# An antibody Fv against bacterial ketosteroid isomerase

The binder covers a patch of bacterial ketosteroid isomerase made up of a short loop, the end of a helix, and a longer loop with its flanking strands. This surface mixes aliphatic side chains with charged residues and exposed backbone. All structures and outcomes here are computed rather than measured, so every effect on binding is a prediction.

Target sequence: MDTKIRLLEALYDRFNARDIDGVLASLTDDVAWANGMEGGHVHGPEAIRAYWTHQWSVIDPRVEPVGFHRRDGETVRVDVRQIVHDLKGTLLADAVVGHVFQFRGGKVARFDIEEA

Starting Fv: VH: DVQLQESGPSLVKPSQTLSLTCSVTGDSITNDYWSWIRKFPGNRLEYMGYVLSPLIKSYNPSLKSRISITRDTSKNQYYLDLNSVTTEDTATYYCANGPGDYWGQGTLVTVSA VL: DIVLTQSPATLSVTPGNSVSLSCRASQSVEDFLHWYQQKSHESPRLLIKFADELESGIPSRFSGSGSGTDFTLSINSVETEDFGMYFCQQTQQRPFTFGGGTKLEIK

The predicted pose of the binder on its target:
């Protein structure tokens, strides 16, 4: 089993459990993380914490990896079922999207969102 | 509290694109999802769709390839574009937050040759 | 699409009397059913959310009940400002849909 794939599986479990500190521990200090709400990227673990804290005040996202694809030695694409409810339980989205992770030194240095 | 105000043309010719703006005050549009709803003559309401973010949107399948809902967070506005209109698109158009917690005043758009 | 059928289409009532408005869904919407009022020359206003939760600022003479497919909006002792259109809306599944409305008018 690829060490990077195991790290990403744990990352999704921790995100769904709202374990921010657990996810941030897998990221580089200079990580660039796609902002799925506003577009562009947020930079660094502190900005990601603020981004998720606001996101969870608006919606309740769940992310389910359904396929892993290595692109090269440092890049993994994940097909992800993204299920989004509002805070009252109204379903807003249920779609498969592409998550692309670039690694550096065994940690995630960049995250991008692509269409399926 | 949150206030919504529609603006745009009141008359559009068939085959043109209907373009409307909703200006939101009292809250940031990044704090909710935002919808367009229209009311036809005869009091039938249709939920047209919503935008949460550039990547998370939903459109009524009845409008599928004709509709686009976008937003501009720097102006605190969101927009409706409805392509290839016909007289059947004559309606009062409302902007609203979420499913309809608050509504704008509505703007009548008539599609006529 | 989930079809919401409201009945009656028109309801004539003398102020002071109580009324009930029906909304029936073509399949279960659980409690994801909301009620709106639209008076002449006004925008719709949310009255009841999630079948039975009264929205803040709405008079207590309004109440909602039901779950699944059968829902009722009740107005105890109708007042003259209550006349207008009433719509139900489901948000259980996309696309969200509205009922055809009930017109409440003075008898």
């Amino acid at each position: 089993m690829d060490t990077k794939i195991r790290l990403l599986e744990a990352l999704y479990d921790r995100f769904n459990a709202r374990d921010i500190d657990g996810v941030l521990a897998s990221l580089t200090d200079d990580v660039a993380w796609a902002n799925g709400m506003e577009g562009g990227h947020v930079h660094g673990p502190e900005a990601i914490r603020a981004y998720w804290t606001h996101q969870w005040s608006v919606i309740d996202p769940r992310v389910e990896p359904v396929g892993f694809h290595r692109r090269d030695g440092e890049t993994v694409r994940v097909d992800v079922r993204q299920i989004v409810h509002d805070l009252k339980g109204t379903l807003l989205a249920d779609a498969v999207v592409g998550h692309v992770f670039q690694f550096r030194g065994g940690k995630v240095a960049r995250f991008d969102i692509e269409e399926a | 509290d949150v206030q919504l105000q529609e603006s745009g043309p009141s008359l559009v010719k068939p085959s043109q694109t209907l373009s409307l703006t909703c200006s939101v005050t009292g809250d940031s549009i990044t704090n909710d999802y935002w919808s367009w709803i229209r009311k036809f003559p005869g009091n039938r309401l249709e939920y047209m769709g919503y935008v949460l973010s550039p990547l998370i949107k939903s459109y009524n399948p009845s409008l599928k390839s004709r509709i686009s809902i976008t937003r501009d967070t720097s102006k605190n506005q969101y927009y409706l574009d409805l392509n290839s209109v016909t007289t059947e698109d004559t309606a009062t158009y409302y902007c609203a937050n979420g499913p309809g917690d608050y509504w704008g005043q509505g703007t009548l758009v008539t599609v006529s040759a | 699409d989930i079809v919401l059928t409201q009945s009656p289409a028109t309801l004539s009532v003398t102020p002071g009397n109580s009324v009930s408005l029906s909304c029936r869904a073509s399949q279960s919407v659980e409690d994801f059913l909301h009620w709106y009022q639209q008076k002449s020359h006004e925008s719709p206003r949310l009255l009841i959310k999630f079948a039975d939760e009264l929205e803040s600022g709405i008079p207590s003479r309004f109440s909602g009940s039901g779950s699944g497919t059968d829902f009722t909006l009740s107005i105890n002792s109708v007042e003259t400002e209550d006349f207008g259109m009433y719509f139900c809306q489901q948000t259980q599944q996309r696309p969200f849909t509205f009922g055809g409305g009930t017109k409440l008018e003075i008898k």

Numbering runs sequentially along each chain. Binder residues carry the prefix VH or VL, and unprefixed residues belong to the target. Each round tests a mutation against the parent, the best design so far.

## VH CDR-H1 and CDR-H2

In round 1, VH L52M is predicted to be severely damaging. The leucine rests against M37 and I59, whereas methionine keeps I59 but trades M37 for V58. VH I56 gains packing on V84, and VH N31 loses its hydrogen bond to H54. The longer, unbranched side chain may seat the loops differently despite being similarly hydrophobic.

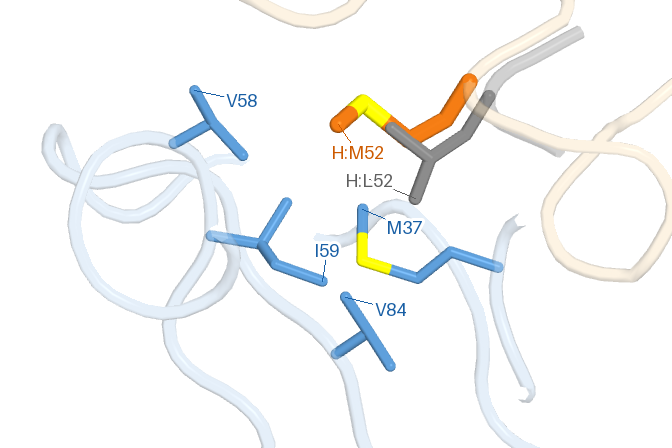
VH L52M with M37, V58, I59 and V84, showing the old side chain in gray, the new one in orange and target residues in blue. Throughout, dashed lines are the polar contacts of just the one model drawn; only those that persist from model to model count as bonds in the text.

Round 2 tests VH I56L, which is predicted to be tolerated. Isoleucine grazes Q82 and A93, while leucine settles against M37. Relocating this hydrophobic contact brings no clear benefit, so the parent keeps isoleucine.

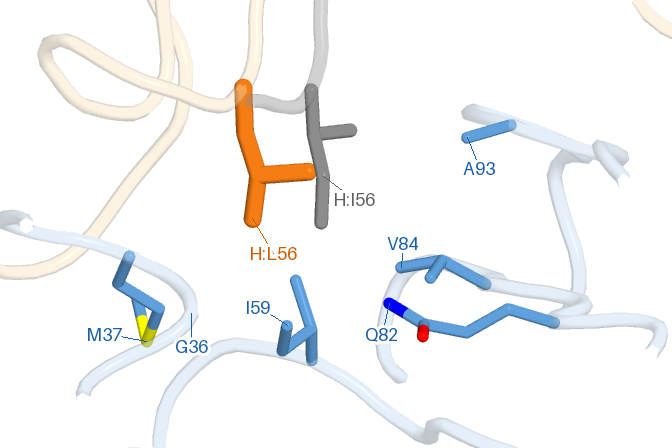
VH I56L with G36, M37, I59, Q82, V84 and A93.

VH Y50S, in round 3, gives a large predicted loss. Tyrosine lies against L92 and hydrogen-bonds to its backbone, but with serine the Fv cannot be placed reliably on the target. Serine is probably too short for either interaction, although this mutation does not separate their contributions.

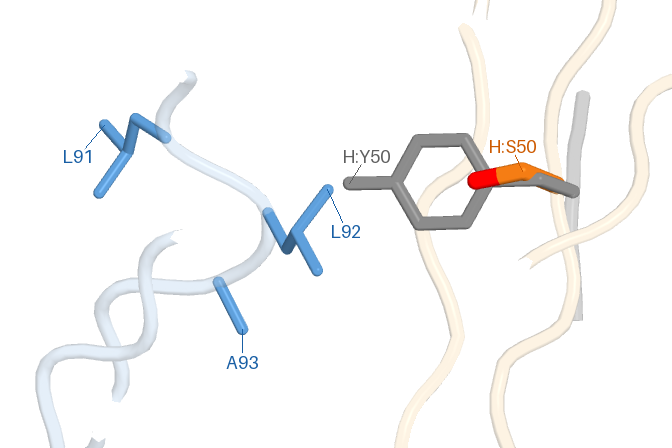
VH Y50S with L91, L92 and A93.

In round 4, VH N31A is expected to reduce affinity sharply. The asparagine hydrogen-bonds to H54 on the helix, and the alanine variant has no well-defined binding mode. A methyl group cannot make that bond, which suggests that the amide helps anchor CDR-H1.

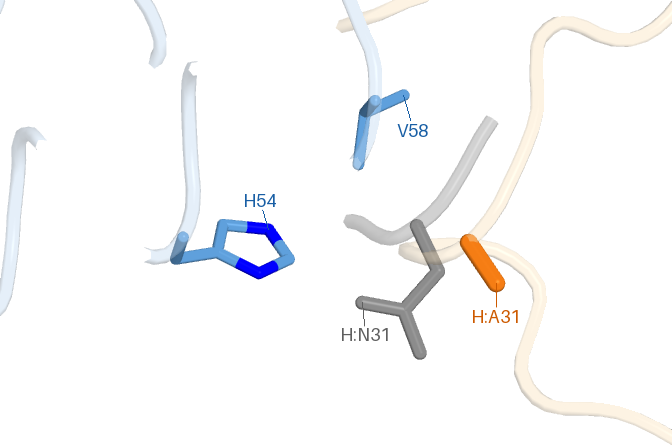
VH N31A with H54 and V58.

Round 5 introduces VH L52G, which falls far short of the parent in silico. Glycine removes the side chain that meets M37 and I59, and the modeled placement becomes uncertain. Together with the methionine result, this suggests that the site needs hydrophobic bulk of a particular shape.

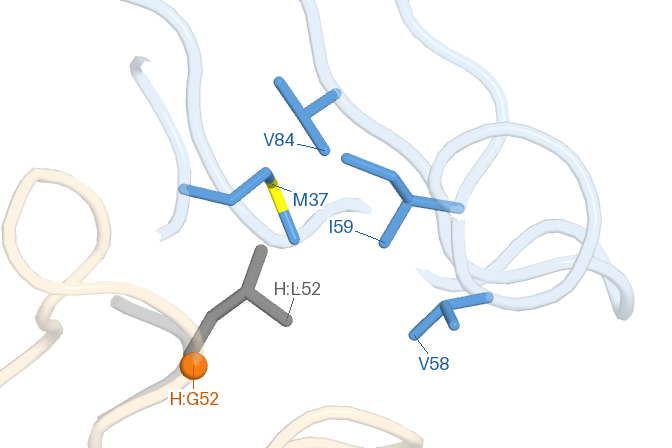
VH L52G, overlaid on the parent's pose, with M37, V58, I59 and V84.

In round 6, VH D32H is predicted to be advantageous and becomes the parent. Both side chains only brush V58. Elsewhere, the hydrogen bond from VH S53 to the M37 backbone, the packing of VH L55 on G36 and the salt bridge from VH R71 to E38 all disappear. These contacts do not explain the improvement, though removing a negative charge near a hydrophobic residue may help.

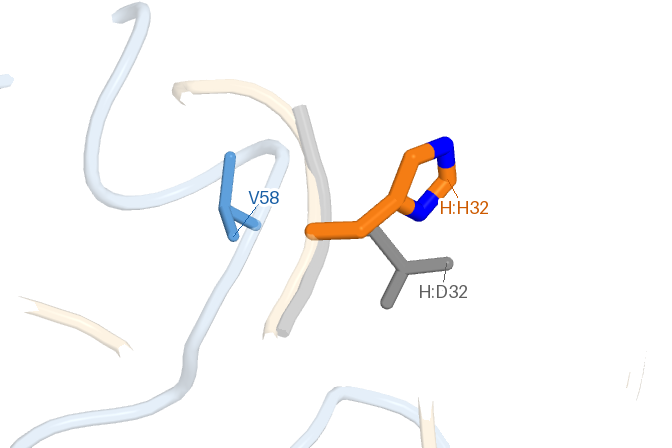
VH D32H with V58.

VH P54K brings a predicted gain in round 7 and is carried forward with VH D32H. In the parent, proline skims the loop from G36 to G39, whereas lysine makes no lasting target contact. No direct interaction accounts for the result. Greater backbone freedom or a positive charge in the vicinity of E38 could contribute.

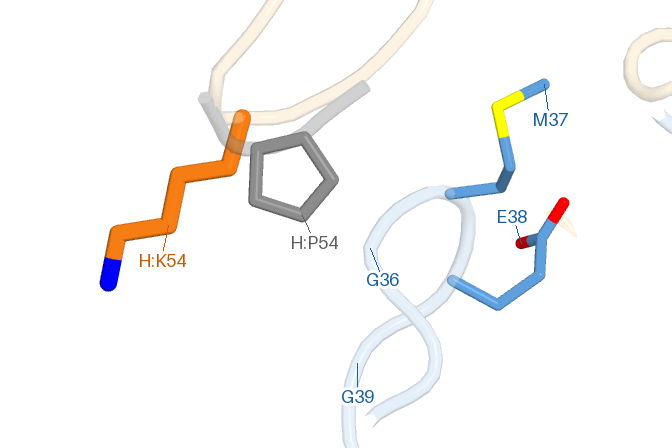
VH P54K with G36, M37, E38 and G39.

## VL contacts around T90

In round 8, VL F32Q underperforms in silico. Phenylalanine covers G89 and T90, which glutamine scarcely reaches, and a new salt bridge between VH D101 and K88 does not compensate. A flat ring plausibly suits the backbone exposed at a glycine better than a flexible polar chain does.

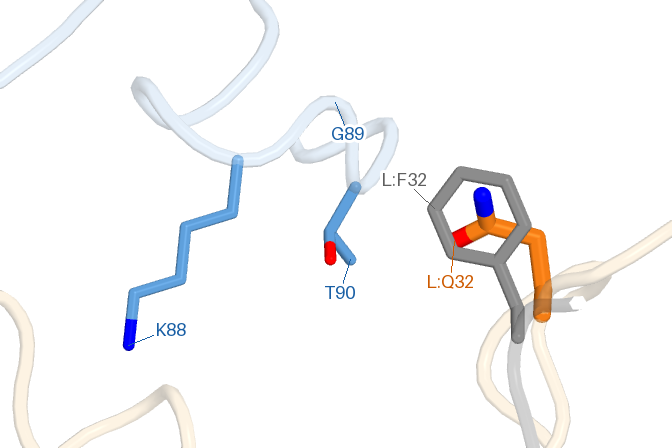
VL F32Q with K88, G89 and T90.

Round 9 tests VL T91D, which is expected to reduce affinity. Threonine makes only glancing contact with the target's T90, while aspartate packs against it and forms a hydrogen bond. The added contacts leave the loss unexplained, but partly burying a carboxylate may cost more than the bond returns.

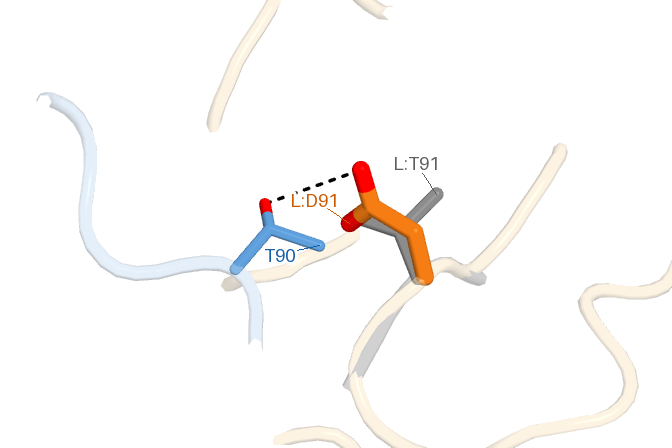
VL T91D with the target's T90.

## The helix at H54

VH N31R, in round 10, is predicted to be strongly damaging. The side-chain hydrogen bond to H54 gives way to a faint contact with V58. The VH T30 backbone now bonds to H54, VH L52 reaches V58, and VH S53 bonds to the M37 backbone. Meanwhile, VH L55 leaves I113, VH I56 leaves V84, and VH R71 loses its bond to the M37 backbone. As with alanine, the result points to a need for a compact hydrogen-bonding side chain.

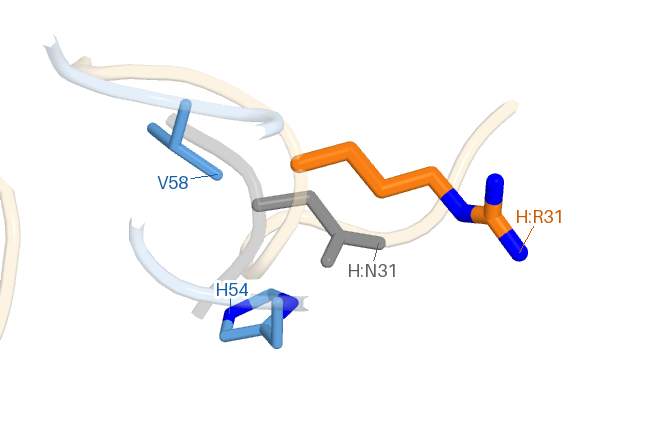
VH N31R with H54 and V58.

## The segment from D86 to L92

In round 11, VL F96Y produces a predicted loss. Tyrosine preserves the packing on T90 and adds a hydrogen bond to the L91 backbone. The VH T30 backbone gains a bond to H54, and both VH S53 and the VH K54 backbone bond to the M37 backbone. However, the same VH L55, VH I56 and VH R71 contacts are lost as in round 10. Accommodating the hydroxyl may shift the Fv at the expense of hydrophobic packing.

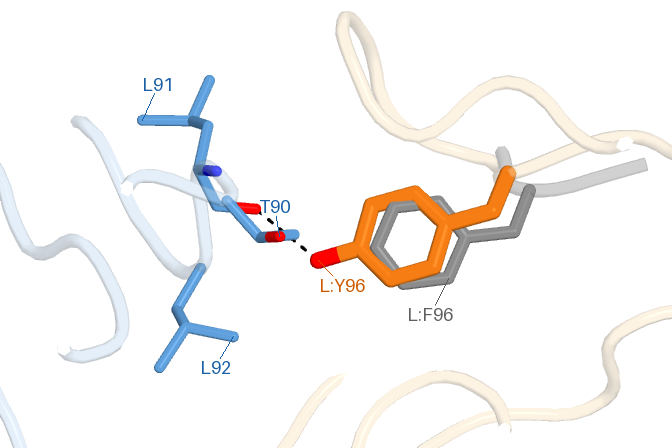
VL F96Y with T90, L91 and L92.

VL F32W is predicted to be damaging in round 12. Tryptophan lies over G89 and T90 just as phenylalanine does, so the contacts offer no explanation. Since glutamine also underperforms, the site may favor a nonpolar ring of modest size.

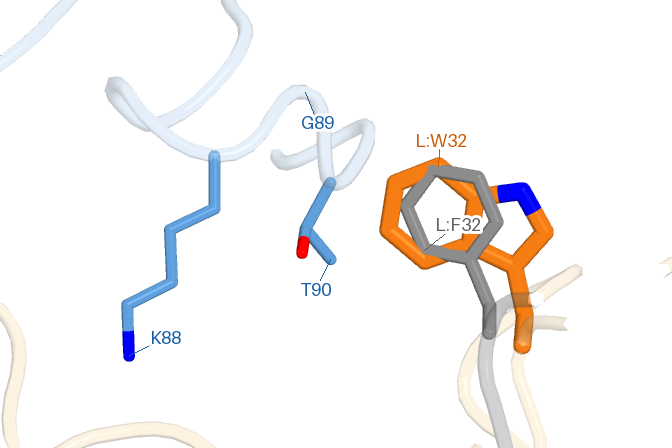
VL F32W with K88, G89 and T90.

Round 13 introduces VH Y50F, which leaves predicted affinity essentially unchanged. Phenylalanine stays against L92 but cannot hydrogen-bond to its backbone. Set beside the serine result, this implies that the ring matters much more than the hydroxyl. The parent retains tyrosine.

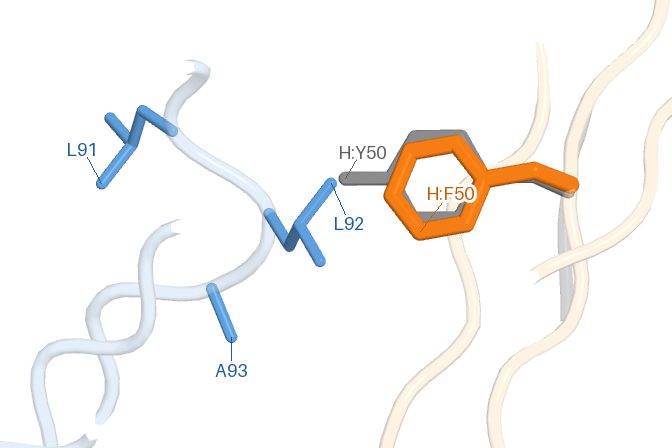
VH Y50F with L91, L92 and A93.

In round 14, VH P99Y is expected to enhance affinity and joins the parent. Proline at this CDR-H3 position has no persistent target contact, whereas tyrosine packs against D86 and K88 and hydrogen-bonds to the L87 backbone. Hydrogen bonds also appear between the VH T30 backbone and H54, and between VH T73 and E38. The ring probably fills unused space beside the loop, where its polar tip suits the surroundings.

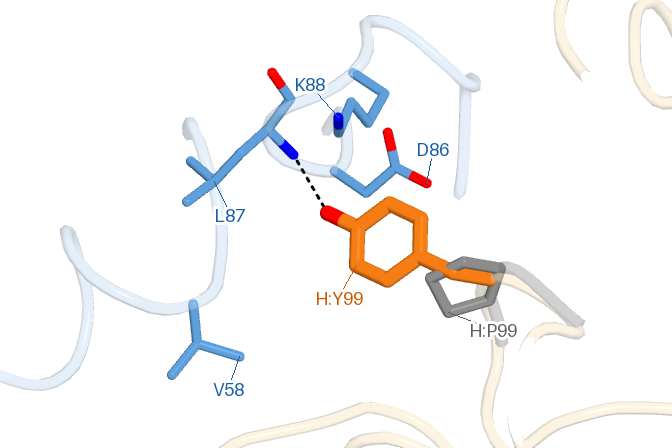
VH P99Y with V58, D86, L87 and K88.

VL R94G, in round 15, is predicted to be tolerated but is not adopted. Arginine hydrogen-bonds to the L92 backbone, while glycine stays largely clear of the target. VH S53 and the VH K54 backbone gain bonds to the M37 backbone, and VH K54 meets E38. VH I56 loses its packing on V84, and VH T73 its bond to E38. Either the arginine contributes little or the rearrangement offsets its removal.

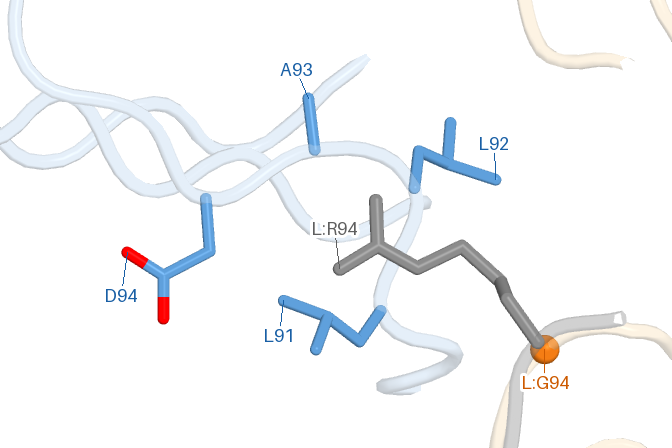
VL R94G with L91, L92, A93 and D94.

## The whole interface

The best design combines VH D32H + VH P54K + VH P99Y. It far outperforms the starting Fv in silico, and its interface is modeled with confidence.

Final Fv: VH: DVQLQESGPSLVKPSQTLSLTCSVTGDSITNHYWSWIRKFPGNRLEYMGYVLSKLIKSYNPSLKSRISITRDTSKNQYYLDLNSVTTEDTATYYCANGYGDYWGQGTLVTVSA VL: DIVLTQSPATLSVTPGNSVSLSCRASQSVEDFLHWYQQKSHESPRLLIKFADELESGIPSRFSGSGSGTDFTLSINSVETEDFGMYFCQQTQQRPFTFGGGTKLEIK

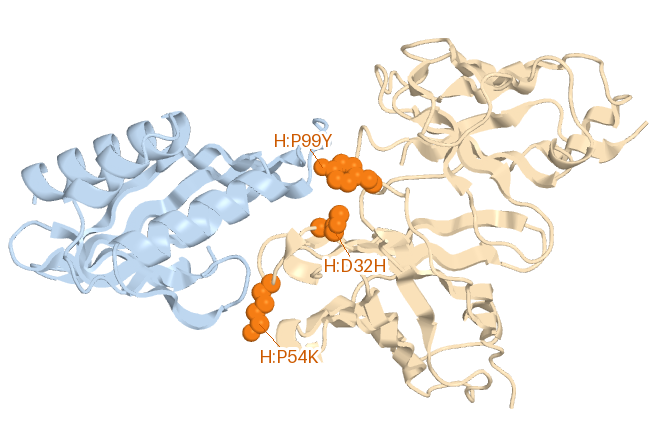
The final complex, with the target in pale blue, the binder in pale orange and the side chains introduced by VH D32H + VH P54K + VH P99Y as orange spheres.

The predictions favor a binder that surrounds the segment from D86 to L92 with aromatic rings: tyrosine at VH 99 against D86 and K88, tyrosine or phenylalanine at VH 50 against L92, and phenylalanine at VL 32 and VL 96 around T90. Across the patch, they favor leucine at VH 52 against M37 and I59, and asparagine at VH 31 bonded to H54. Histidine at VH 32 and lysine at VH 54 are preferred despite making little direct contact, while VH 56 accepts leucine and VL 94 accepts glycine.

The predictions disfavor removing the ring at VH 50, shrinking or lengthening the side chains at VH 31 and VH 52, placing aspartate at VL 91, and making the VL 32 and VL 96 side chains larger or more polar. An extra hydrogen bond or salt bridge is not enough to signal a predicted gain on this surface, where side-chain fit appears to matter more.